# Mutating a nanobody against a Haloplanus HalOD1 protein

The target was a HalOD1 output domain-containing protein from Haloplanus, possibly a single domain of it.

Target sequence: MTADDRTGDDPSPLARRRYEPGDGGELSTAIVRTIAAIEDVPTDGVSIPPLYDCVDVEALDRALFGTPGTSGGAERATFRCGTYRVAVAADGWIRIYGD

Starting nanobody: QVQLVESGGGLVQAGGSLRLSCAASGSISSINWAGWYRQAPGKERELVAAITSRGRIDYADSVKGRFTISRDNAKNTVYLQMNSLKPEDTAVYYCNFLVNGPVPPIVLEKNYWGKGTPVTVSS

Computed backbone of the complex, before any changes:
């Protein structure tokens, strides 16, 4: 059972991207690239406000990936950014939903 | 400080029934997803049954038609009715809840596990 299976009641995302914690670069970059793909623009052309105004990405990274697999650990985090709802799961999947 | 407390396990003869309960202690906002897993000695933990907040239900093929998962949102409790039990159902049964955290600006969903309740089905 994956985090996607556990959230099967949610609508289909506009896009999704696999982020590899620790080895896959910055989480913020992965989020912005996923939105840029939806909008078909370079990452500096996305329509959202700066990501740091939507979420503390370092705190998010620590909450989801800092202590994996423990009871009481964060499994998924959801926040709004511009017209999108962004979900990041502890398994590394980033999903972007429309508002 | 959420804790999951399983109950209802024990020893039962093959063909018998047990009803497992898993209750969340402490204050929680809602249960997005709940599942029952089992682990027999030397085996990997496997998903047995799951139920979502909207009531979608999935079962492992090995228990379909014999086990029934249900939830009582008022009590923050999830049940597993196990009928027609077989010796191969012998395992420690664990509940697992995915629980919503505080609202904006970030909604964190948190994963909780119970300590497990042993079930033994004698032949």
């Amino acid at each position: 059972m994956t985090a996607d299976d556990r959230t099967g009641d949610d609508p289909s995302p506009l896009a999704r991207r696999r982020y590899e914690p620790g080895d896959g670069g910055e989480l913020s970059t992965a989020i912005v690239r996923t939105i840029a793909a939806i909008e078909d623009v370079p990452t500096d052309g996305v329509s959202i406000p700066p990501l740091y105004d939507c979420v503390d990405v370092e705190a998010l990274d620590r909450a989801l990936f800092g202590t994996p697999g423990t009871s009481g650990g964060a499994e998924r985090a959801t926040f709004r950014c511009g017209t999108y709802r962004v979900a990041v799961a502890a398994d590394g999947w980033i999903r972007i939903y429309g508002d | 400080q959420v804790q999951l407390v399983e109950s209802g396990g024990g020893l039962v003869q093959a063909g018998g029934s047990l009803r497992l309960s898993c209750a969340a202690s402490g204050s929680i906002s809602s249960i997005n997803w709940a599942g029952w897993y089992r682990q027999a000695p030397g085996k990997e933990r496997e998903l047995v049954a799951a139920i979502t907040s909207r009531g979608r239900i999935d079962y492992a093929d090995s228990v379909k038609g014999r086990f029934t998962i249900s939830r009582d949102n008022a009590k923050n409790t999830v049940y597993l009715q196990m009928n027609s039990l077989k010796p191969e159902d012998t395992a420690v049964y664990y509940c697992n809840f995915l629980v919503n955290g505080p609202v904006p600006p970030i909604v964190l969903e948190k994963n909780y596990w119970g300590k497990g309740t042993p079930v033994t089905v004698s032949s």

The site comprised the target's flexible-looking amino terminus, a helical region around Leu60, and a glycine-rich loop leading into the strand from Glu75 to Phe79. Numbering runs sequentially along each chain, without an antibody numbering scheme. All structures and binding effects here were computed and would need experimental confirmation.

## 1. Asn111Arg

With Asn111Arg in CDR3, the binder's predicted hold on the target tightened. The starting nanobody had no reliable placement, whereas Arg111 lay against target Glu75 and formed a salt bridge with it. A long, positive side chain probably supplied an anchor that neutral asparagine could not. This variant became the running best.

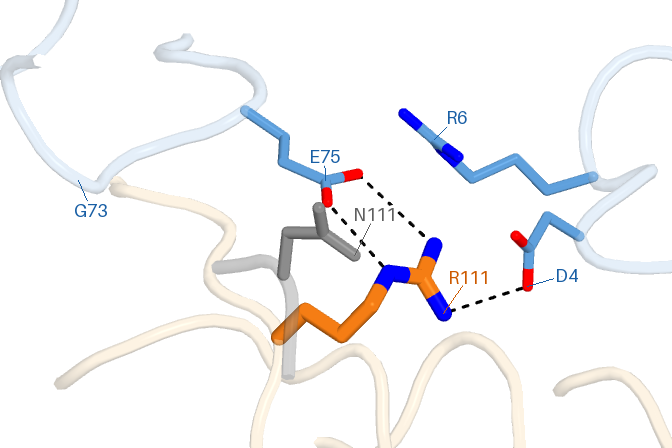
Asn111Arg near target Arg6, Gly73 and Glu75, with the old side chain gray, the new one orange and target residues blue. Dashes in these pictures mark polar contacts in a single prediction; some don't hold up in repeat predictions, and the text doesn't count them.

## 2. Val99Ile, Pro105Gly, Leu108Ile, Arg111Asn

After Val99Ile, Pro105Gly, Leu108Ile and Arg111Asn, all in CDR3, the complex was predicted to form far less readily. No dependable pose remained. The reversion removed the partner of target Glu75, while Leu108 had rested against target Ala63, Ala74 and Ala77. Either change could have mattered, as could glycine's added flexibility.

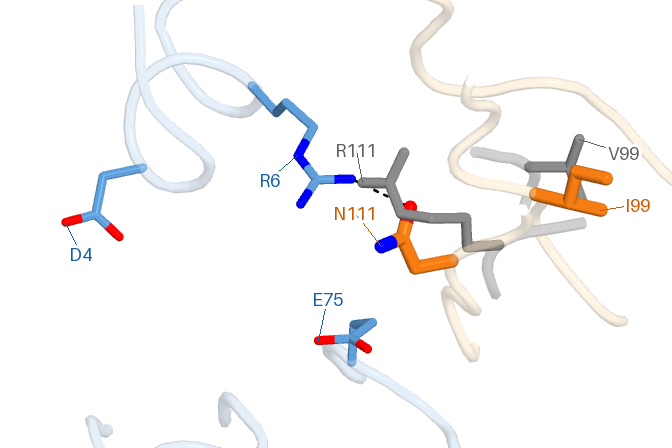
Arg111Asn and Val99Ile with target Asp4, Arg6 and Glu75.

## 3. Arg54Asn, Pro105Phe

Predicted affinity for Arg54Asn with Pro105Phe was compromised, and the pose became uncertain. In CDR2, Arg54 had touched target Asp9, and Pro105 had grazed target Thr78 and Phe79. Losing a positive charge near an acid, or proline's restraint on the loop, may have been responsible.

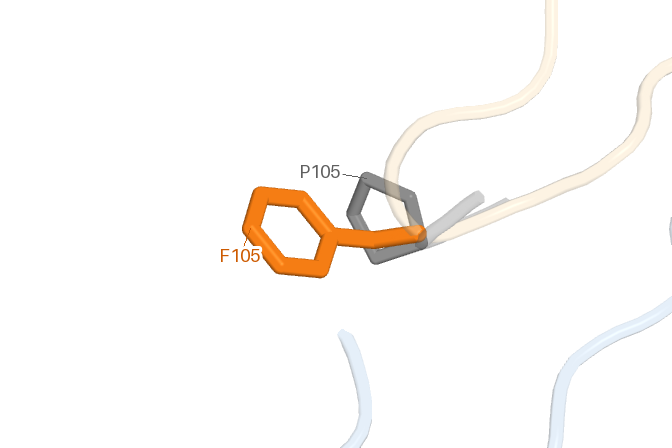
Pro105Phe, with no target residue close enough to be drawn.

## 4. Asp58Asn, Val107Ile

The binder was altered by Asp58Asn and Val107Ile, and its modelled grip stayed about as it was. Residue 58 in CDR2 still met target Met1, and residue 107 kept its main-chain hydrogen bond with target Thr78, although binder Glu109 lost contact with target Arg6. Isoleucine, like valine, is β-branched and suits an extended backbone. Neither mutation was kept.

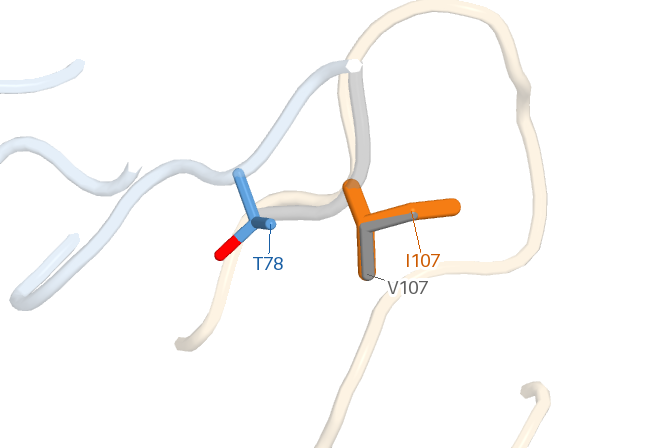
Val107Ile beside target Thr78.

## 5. Leu98Val, Ile106Met

With Leu98Val and Ile106Met in CDR3, the computed hold tightened. Residue 98 still touched target Arg6, and residue 106 still covered target Val55 and Leu60. Elsewhere, binder Pro105 reached Val55, Arg111 gained a backbone hydrogen bond with target Gly72, and Tyr112 settled against that glycine, while Glu109 left Arg6. Flexible methionine may have let the loop seat better, but its contribution was not isolated. Both mutations entered the running best.

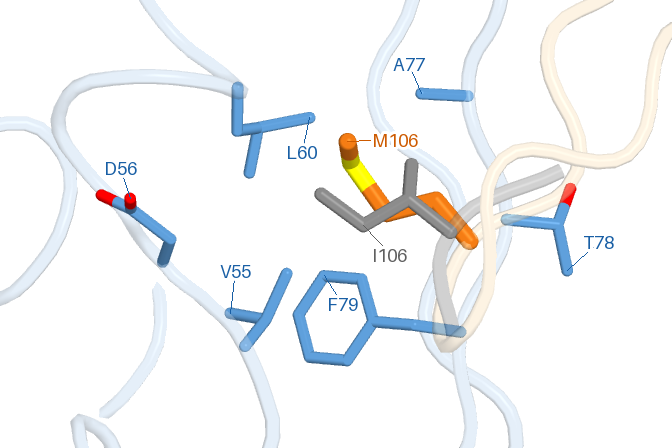
Ile106Met among target Val55, Leu60, Ala77 and Phe79.

## 6. Trp33His, Asp58Gly, Tyr59Asp, Leu108Thr

Given Trp33His, Asp58Gly, Tyr59Asp and Leu108Thr, the complex was expected to form far less readily. The binder lost its defined placement. Trp33 in CDR1 had lain against target Arg6, while residues 58 and 59 had no stable contacts. A short, polar threonine seemed ill suited to the alanines around position 108, though it could not be blamed alone.

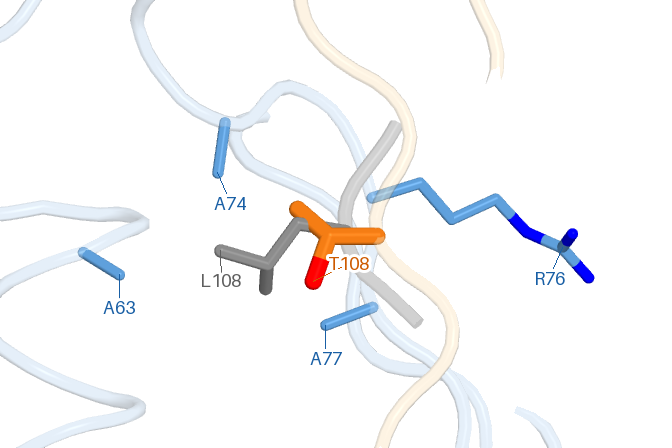
Leu108Thr with target Ala63, Ala74 and Ala77.

## 7. Val107Gln, Tyr112Leu

Predicted affinity for Val107Gln with Tyr112Leu was compromised. Gln107 preserved the backbone bond to target Thr78, but Leu112 no longer reached target Gly72. Binder Arg111 also lost its bond to Gly72, and Lys110 lost contact with target Gly73. Glycine leaves the backbone exposed to a flat ring, which leucine may have replaced poorly.

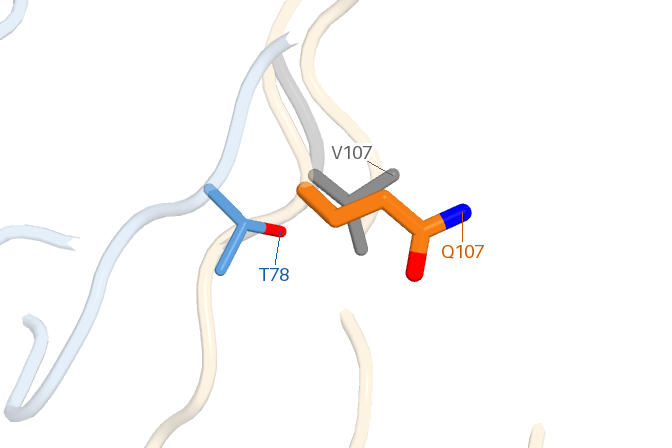
Val107Gln next to target Thr78.

## 8. Pro102Arg

The binder was altered by Pro102Arg, leaving its predicted grip essentially unchanged. Neither residue at this CDR3 position engaged the target consistently, so the new charge apparently found no partner. Binder Leu108 lost contact with target Ala74 without evident cost. The running best kept proline.

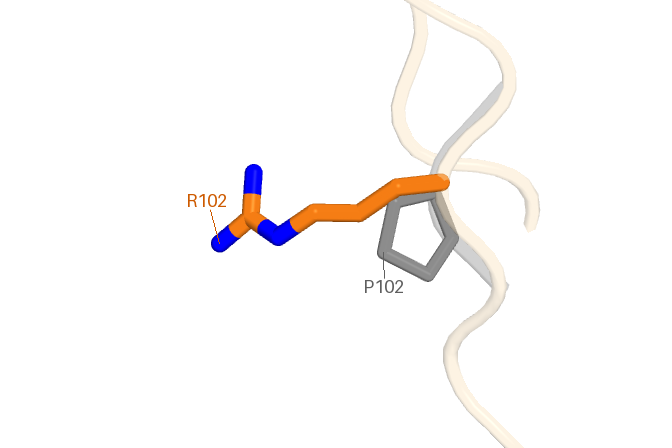
Pro102Arg, with no target residue near enough to appear.

## 9. Tyr112Phe

With Tyr112Phe, the modelled hold was about the same. Phenylalanine lay against target Gly72 as tyrosine had, suggesting that the ring made the contact and the hydroxyl was dispensable. Tyrosine was retained.

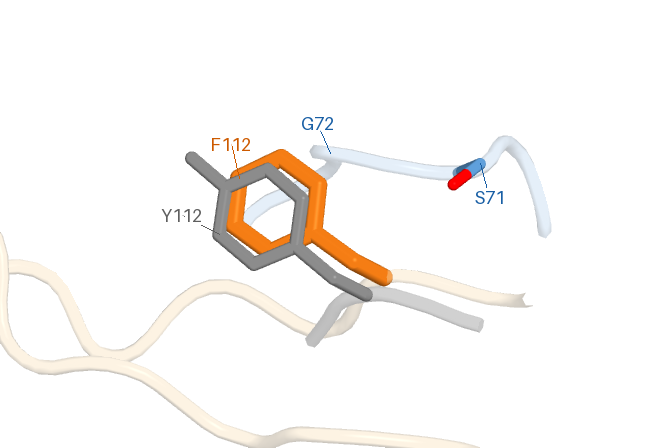
Tyr112Phe beside target Ser71 and Gly72.

## 10. Glu109Gln

After Glu109Gln in CDR3, the complex was predicted to form much less readily. Glu109 had made backbone hydrogen bonds with target Glu75 and Arg76, and its side chain had formed a salt bridge with Arg76. Glutamine is similar in size but uncharged, and it gave no reliable pose. The negative charge therefore appeared central to this pairing.

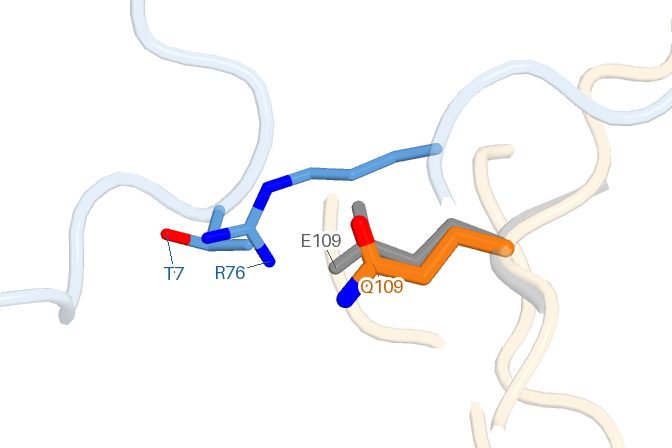
Glu109Gln with target Thr7 and Arg76.

## 11. Thr52Asn, Arg54Tyr, Leu108Ile, Tyr112Pro

Computed affinity for Thr52Asn, Arg54Tyr, Leu108Ile and Tyr112Pro together was severely compromised, with no settled pose. In CDR2, Thr52 had hydrogen-bonded to target Asp9, which Arg54 also touched. The variant also reshaped residue 108 and removed the ring over target Gly72, so the cause could not be assigned.

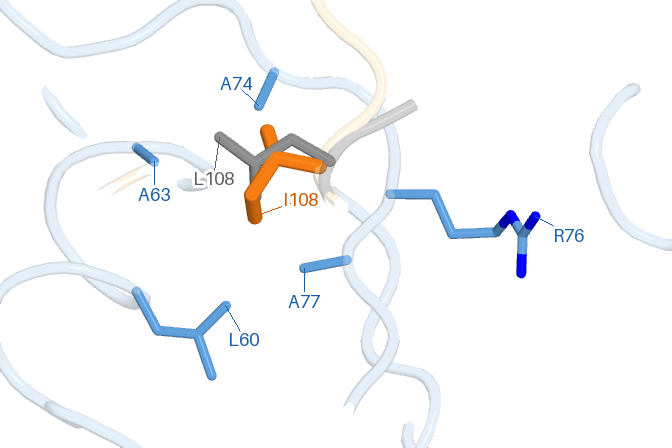
Leu108Ile among target Leu60, Ala63, Ala74 and Ala77.

## 12. Thr52Asn, Val107His

The binder was altered by Thr52Asn and Val107His, and its predicted grip loosened. The hydrogen bonds to target Asp9 and Thr78 both survived, but binder Arg54 slipped from Asp9 and Pro105 from target Val55. Histidine, like glutamine earlier, lacks β-branching and may have supported the loop less well, although neither was tested alone.

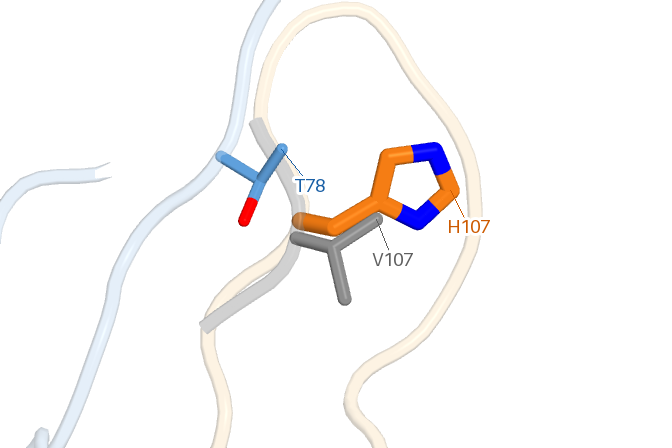
Val107His alongside target Thr78.

## 13. Leu108Ala

With Leu108Ala, the predicted hold loosened greatly, and the binder could no longer be placed reliably. Leucine had spanned target Ala63, Ala74 and Ala77, between helix and strand. A methyl group was presumably too short to fill that nonpolar hollow.

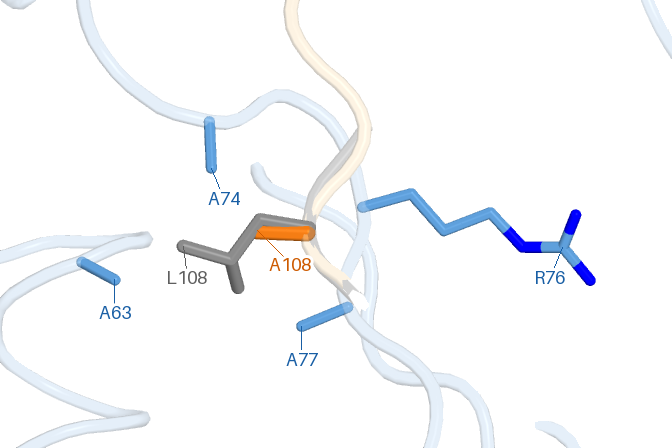
Leu108Ala facing target Ala63, Ala74 and Ala77.

## 14. Leu108Tyr

Given Leu108Tyr, the complex was expected to form far less readily, again without a dependable pose. The hydroxyl-bearing ring was probably too bulky or polar for the same hollow. Together with the alanine variant, this suggested a pocket selective for size and shape.

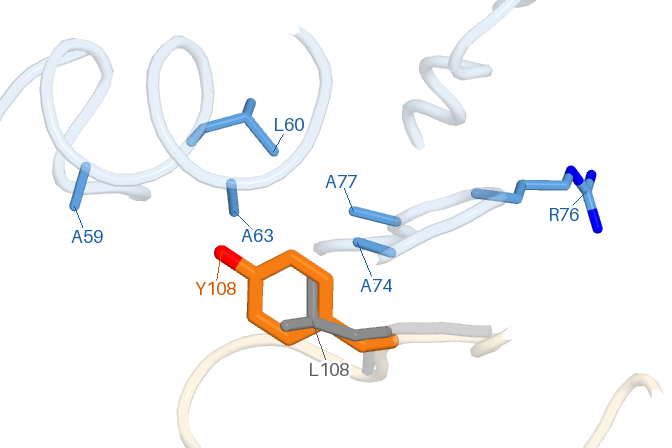
Leu108Tyr among target Ala59, Leu60, Ala63, Ala74 and Ala77.

## 15. Tyr59Trp, Tyr112Thr

Predicted affinity for Tyr59Trp with Tyr112Thr was heavily compromised, and the pose was lost. Tyr59 had no lasting contact, whereas Tyr112 had covered target Gly72. Removing that ring was the likelier cause, though tryptophan could have disturbed the nanobody itself.

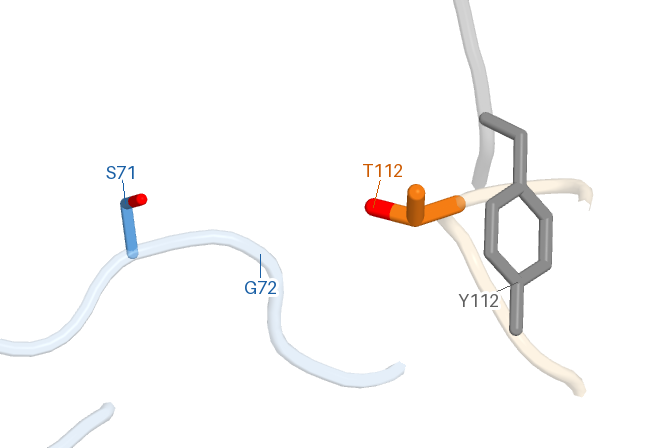
Tyr112Thr near target Ser71 and Gly72.

## 16. Lys110Ile

The binder was altered by Lys110Ile in CDR3, and its computed grip tightened. Lysine had touched target Gly72 and Gly73; isoleucine met Gly72 and Ala74, and framework Trp113 gained contacts with target Met1 and Ser71. A compact hydrophobic side chain probably suited this uncharged loop, even though binder Glu109 now approached the like charge of target Glu75. This variant became the running best.

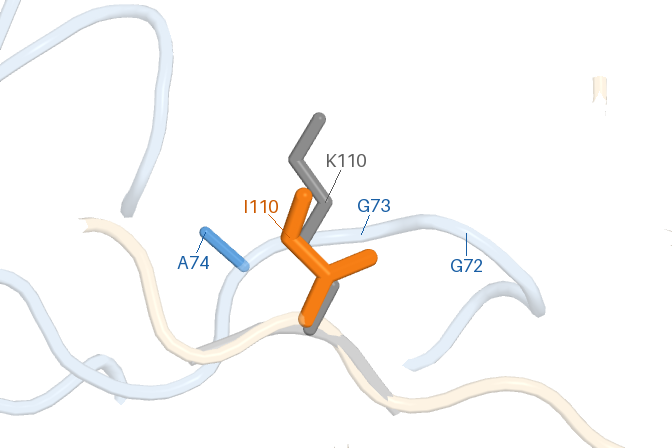
Lys110Ile against target Gly72, Gly73 and Ala74.

## 17. Asn32Lys, Arg54Tyr, Arg56His, Val98Met

With Asn32Lys, Arg54Tyr, Arg56His and Val98Met, the modelled hold loosened sharply, leaving no credible pose. Asn32 in CDR1 had hydrogen-bonded to target Arg6, which Val98 also touched, while Arg54 and Arg56 had only brushed target Asp9 and Gly8. Lysine may have repelled Arg6, but the mutations were not separated.

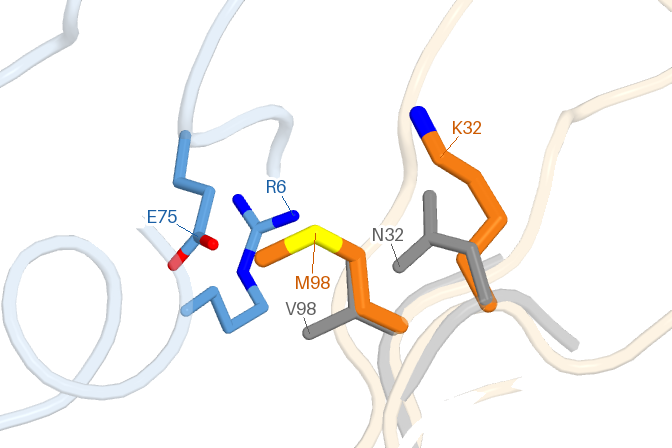
Val98Met and Asn32Lys, laid onto the earlier design's pose, with target Arg6 and Glu75.

## 18. Arg56Ile, Met106Trp, Arg111His, Tyr112Lys

After Arg56Ile, Met106Trp, Arg111His and Tyr112Lys, the complex was predicted to form far less readily. Its arrangement became uncertain. Short, mostly neutral histidine was unlikely to sustain the salt bridge with target Glu75, and lysine offered no ring for target Gly72. Tryptophan may also have crowded target Ala59 and Leu60, where methionine had rested.

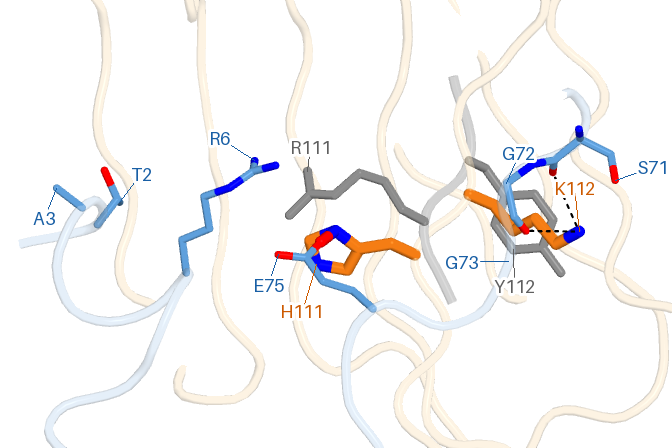
Arg111His and Tyr112Lys with target Arg6, Ser71, Gly72, Gly73 and Glu75.

## 19. Asn32Leu, Trp33Asp, Val98Leu, Val107Ile

Predicted affinity for Asn32Leu, Trp33Asp, Val98Leu and Val107Ile together was improved. Residues 32, 33 and 98 all gave up target Arg6; Asp33 merely grazed target Asp5, and Leu98 target Glu75. Ile107 kept the backbone bond to target Thr78. Binder Trp113 left target Met1, and the close approach of Glu109 to Glu75 disappeared. Relief of that repulsion may have helped, but the contacts did not clearly explain the gain. All four mutations were carried forward.

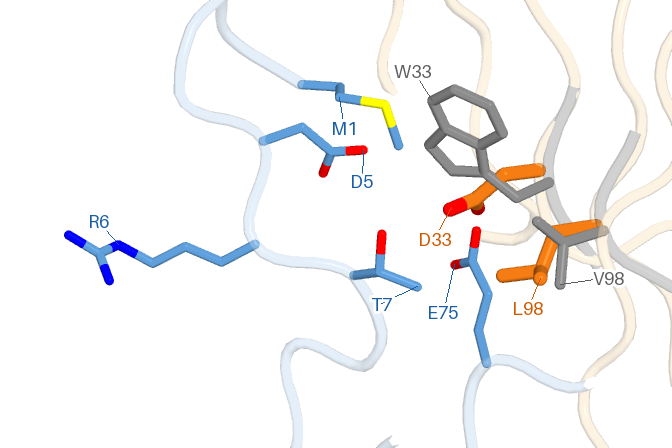
Trp33Asp and Val98Leu with target Asp5, Arg6 and Glu75.

## The resulting design

Variant 19 was the overall best, predicted to bind far better than the start, with a moderately confident interface. It carried Asn32Leu, Trp33Asp, Ile106Met, Val107Ile, Lys110Ile and Asn111Arg; position 98 had returned to leucine.

Final sequence: QVQLVESGGGLVQAGGSLRLSCAASGSISSILDAGWYRQAPGKERELVAAITSRGRIDYADSVKGRFTISRDNAKNTVYLQMNSLKPEDTAVYYCNFLVNGPVPPMILEIRYWGKGTPVTVSS

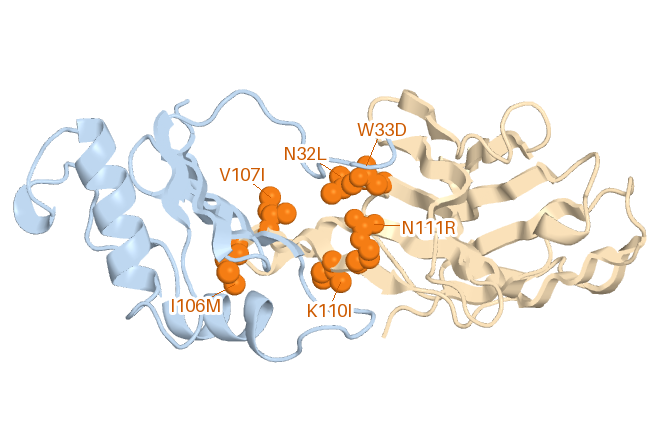
The whole final complex, with the target pale blue, the binder pale orange and side chains differing from the start as orange spheres.

## What this target wants from a binder

The predictions favored an extended CDR3 whose backbone paired with the target between Gly72 and Thr78. Its charges complemented the strand: binder Glu109 met target Arg76, and binder Arg111 met target Glu75. Leucine was favored at binder position 108, in the alanine-lined hollow, and isoleucine at 110, against the glycine-rich loop.

With less certainty, the models favored methionine at 106 over target Val55 and Leu60, a β-branched residue at 107, and tyrosine or phenylalanine at 112. Binder Arg54 added a salt bridge to target Asp9, while contacts with target Arg6 appeared dispensable.

The predictions argued most clearly against neutralizing binder position 109 or 111, and against shrinking or enlarging Leu108. Every variant lacking an aromatic ring at 112 also fared worse, though always alongside other mutations.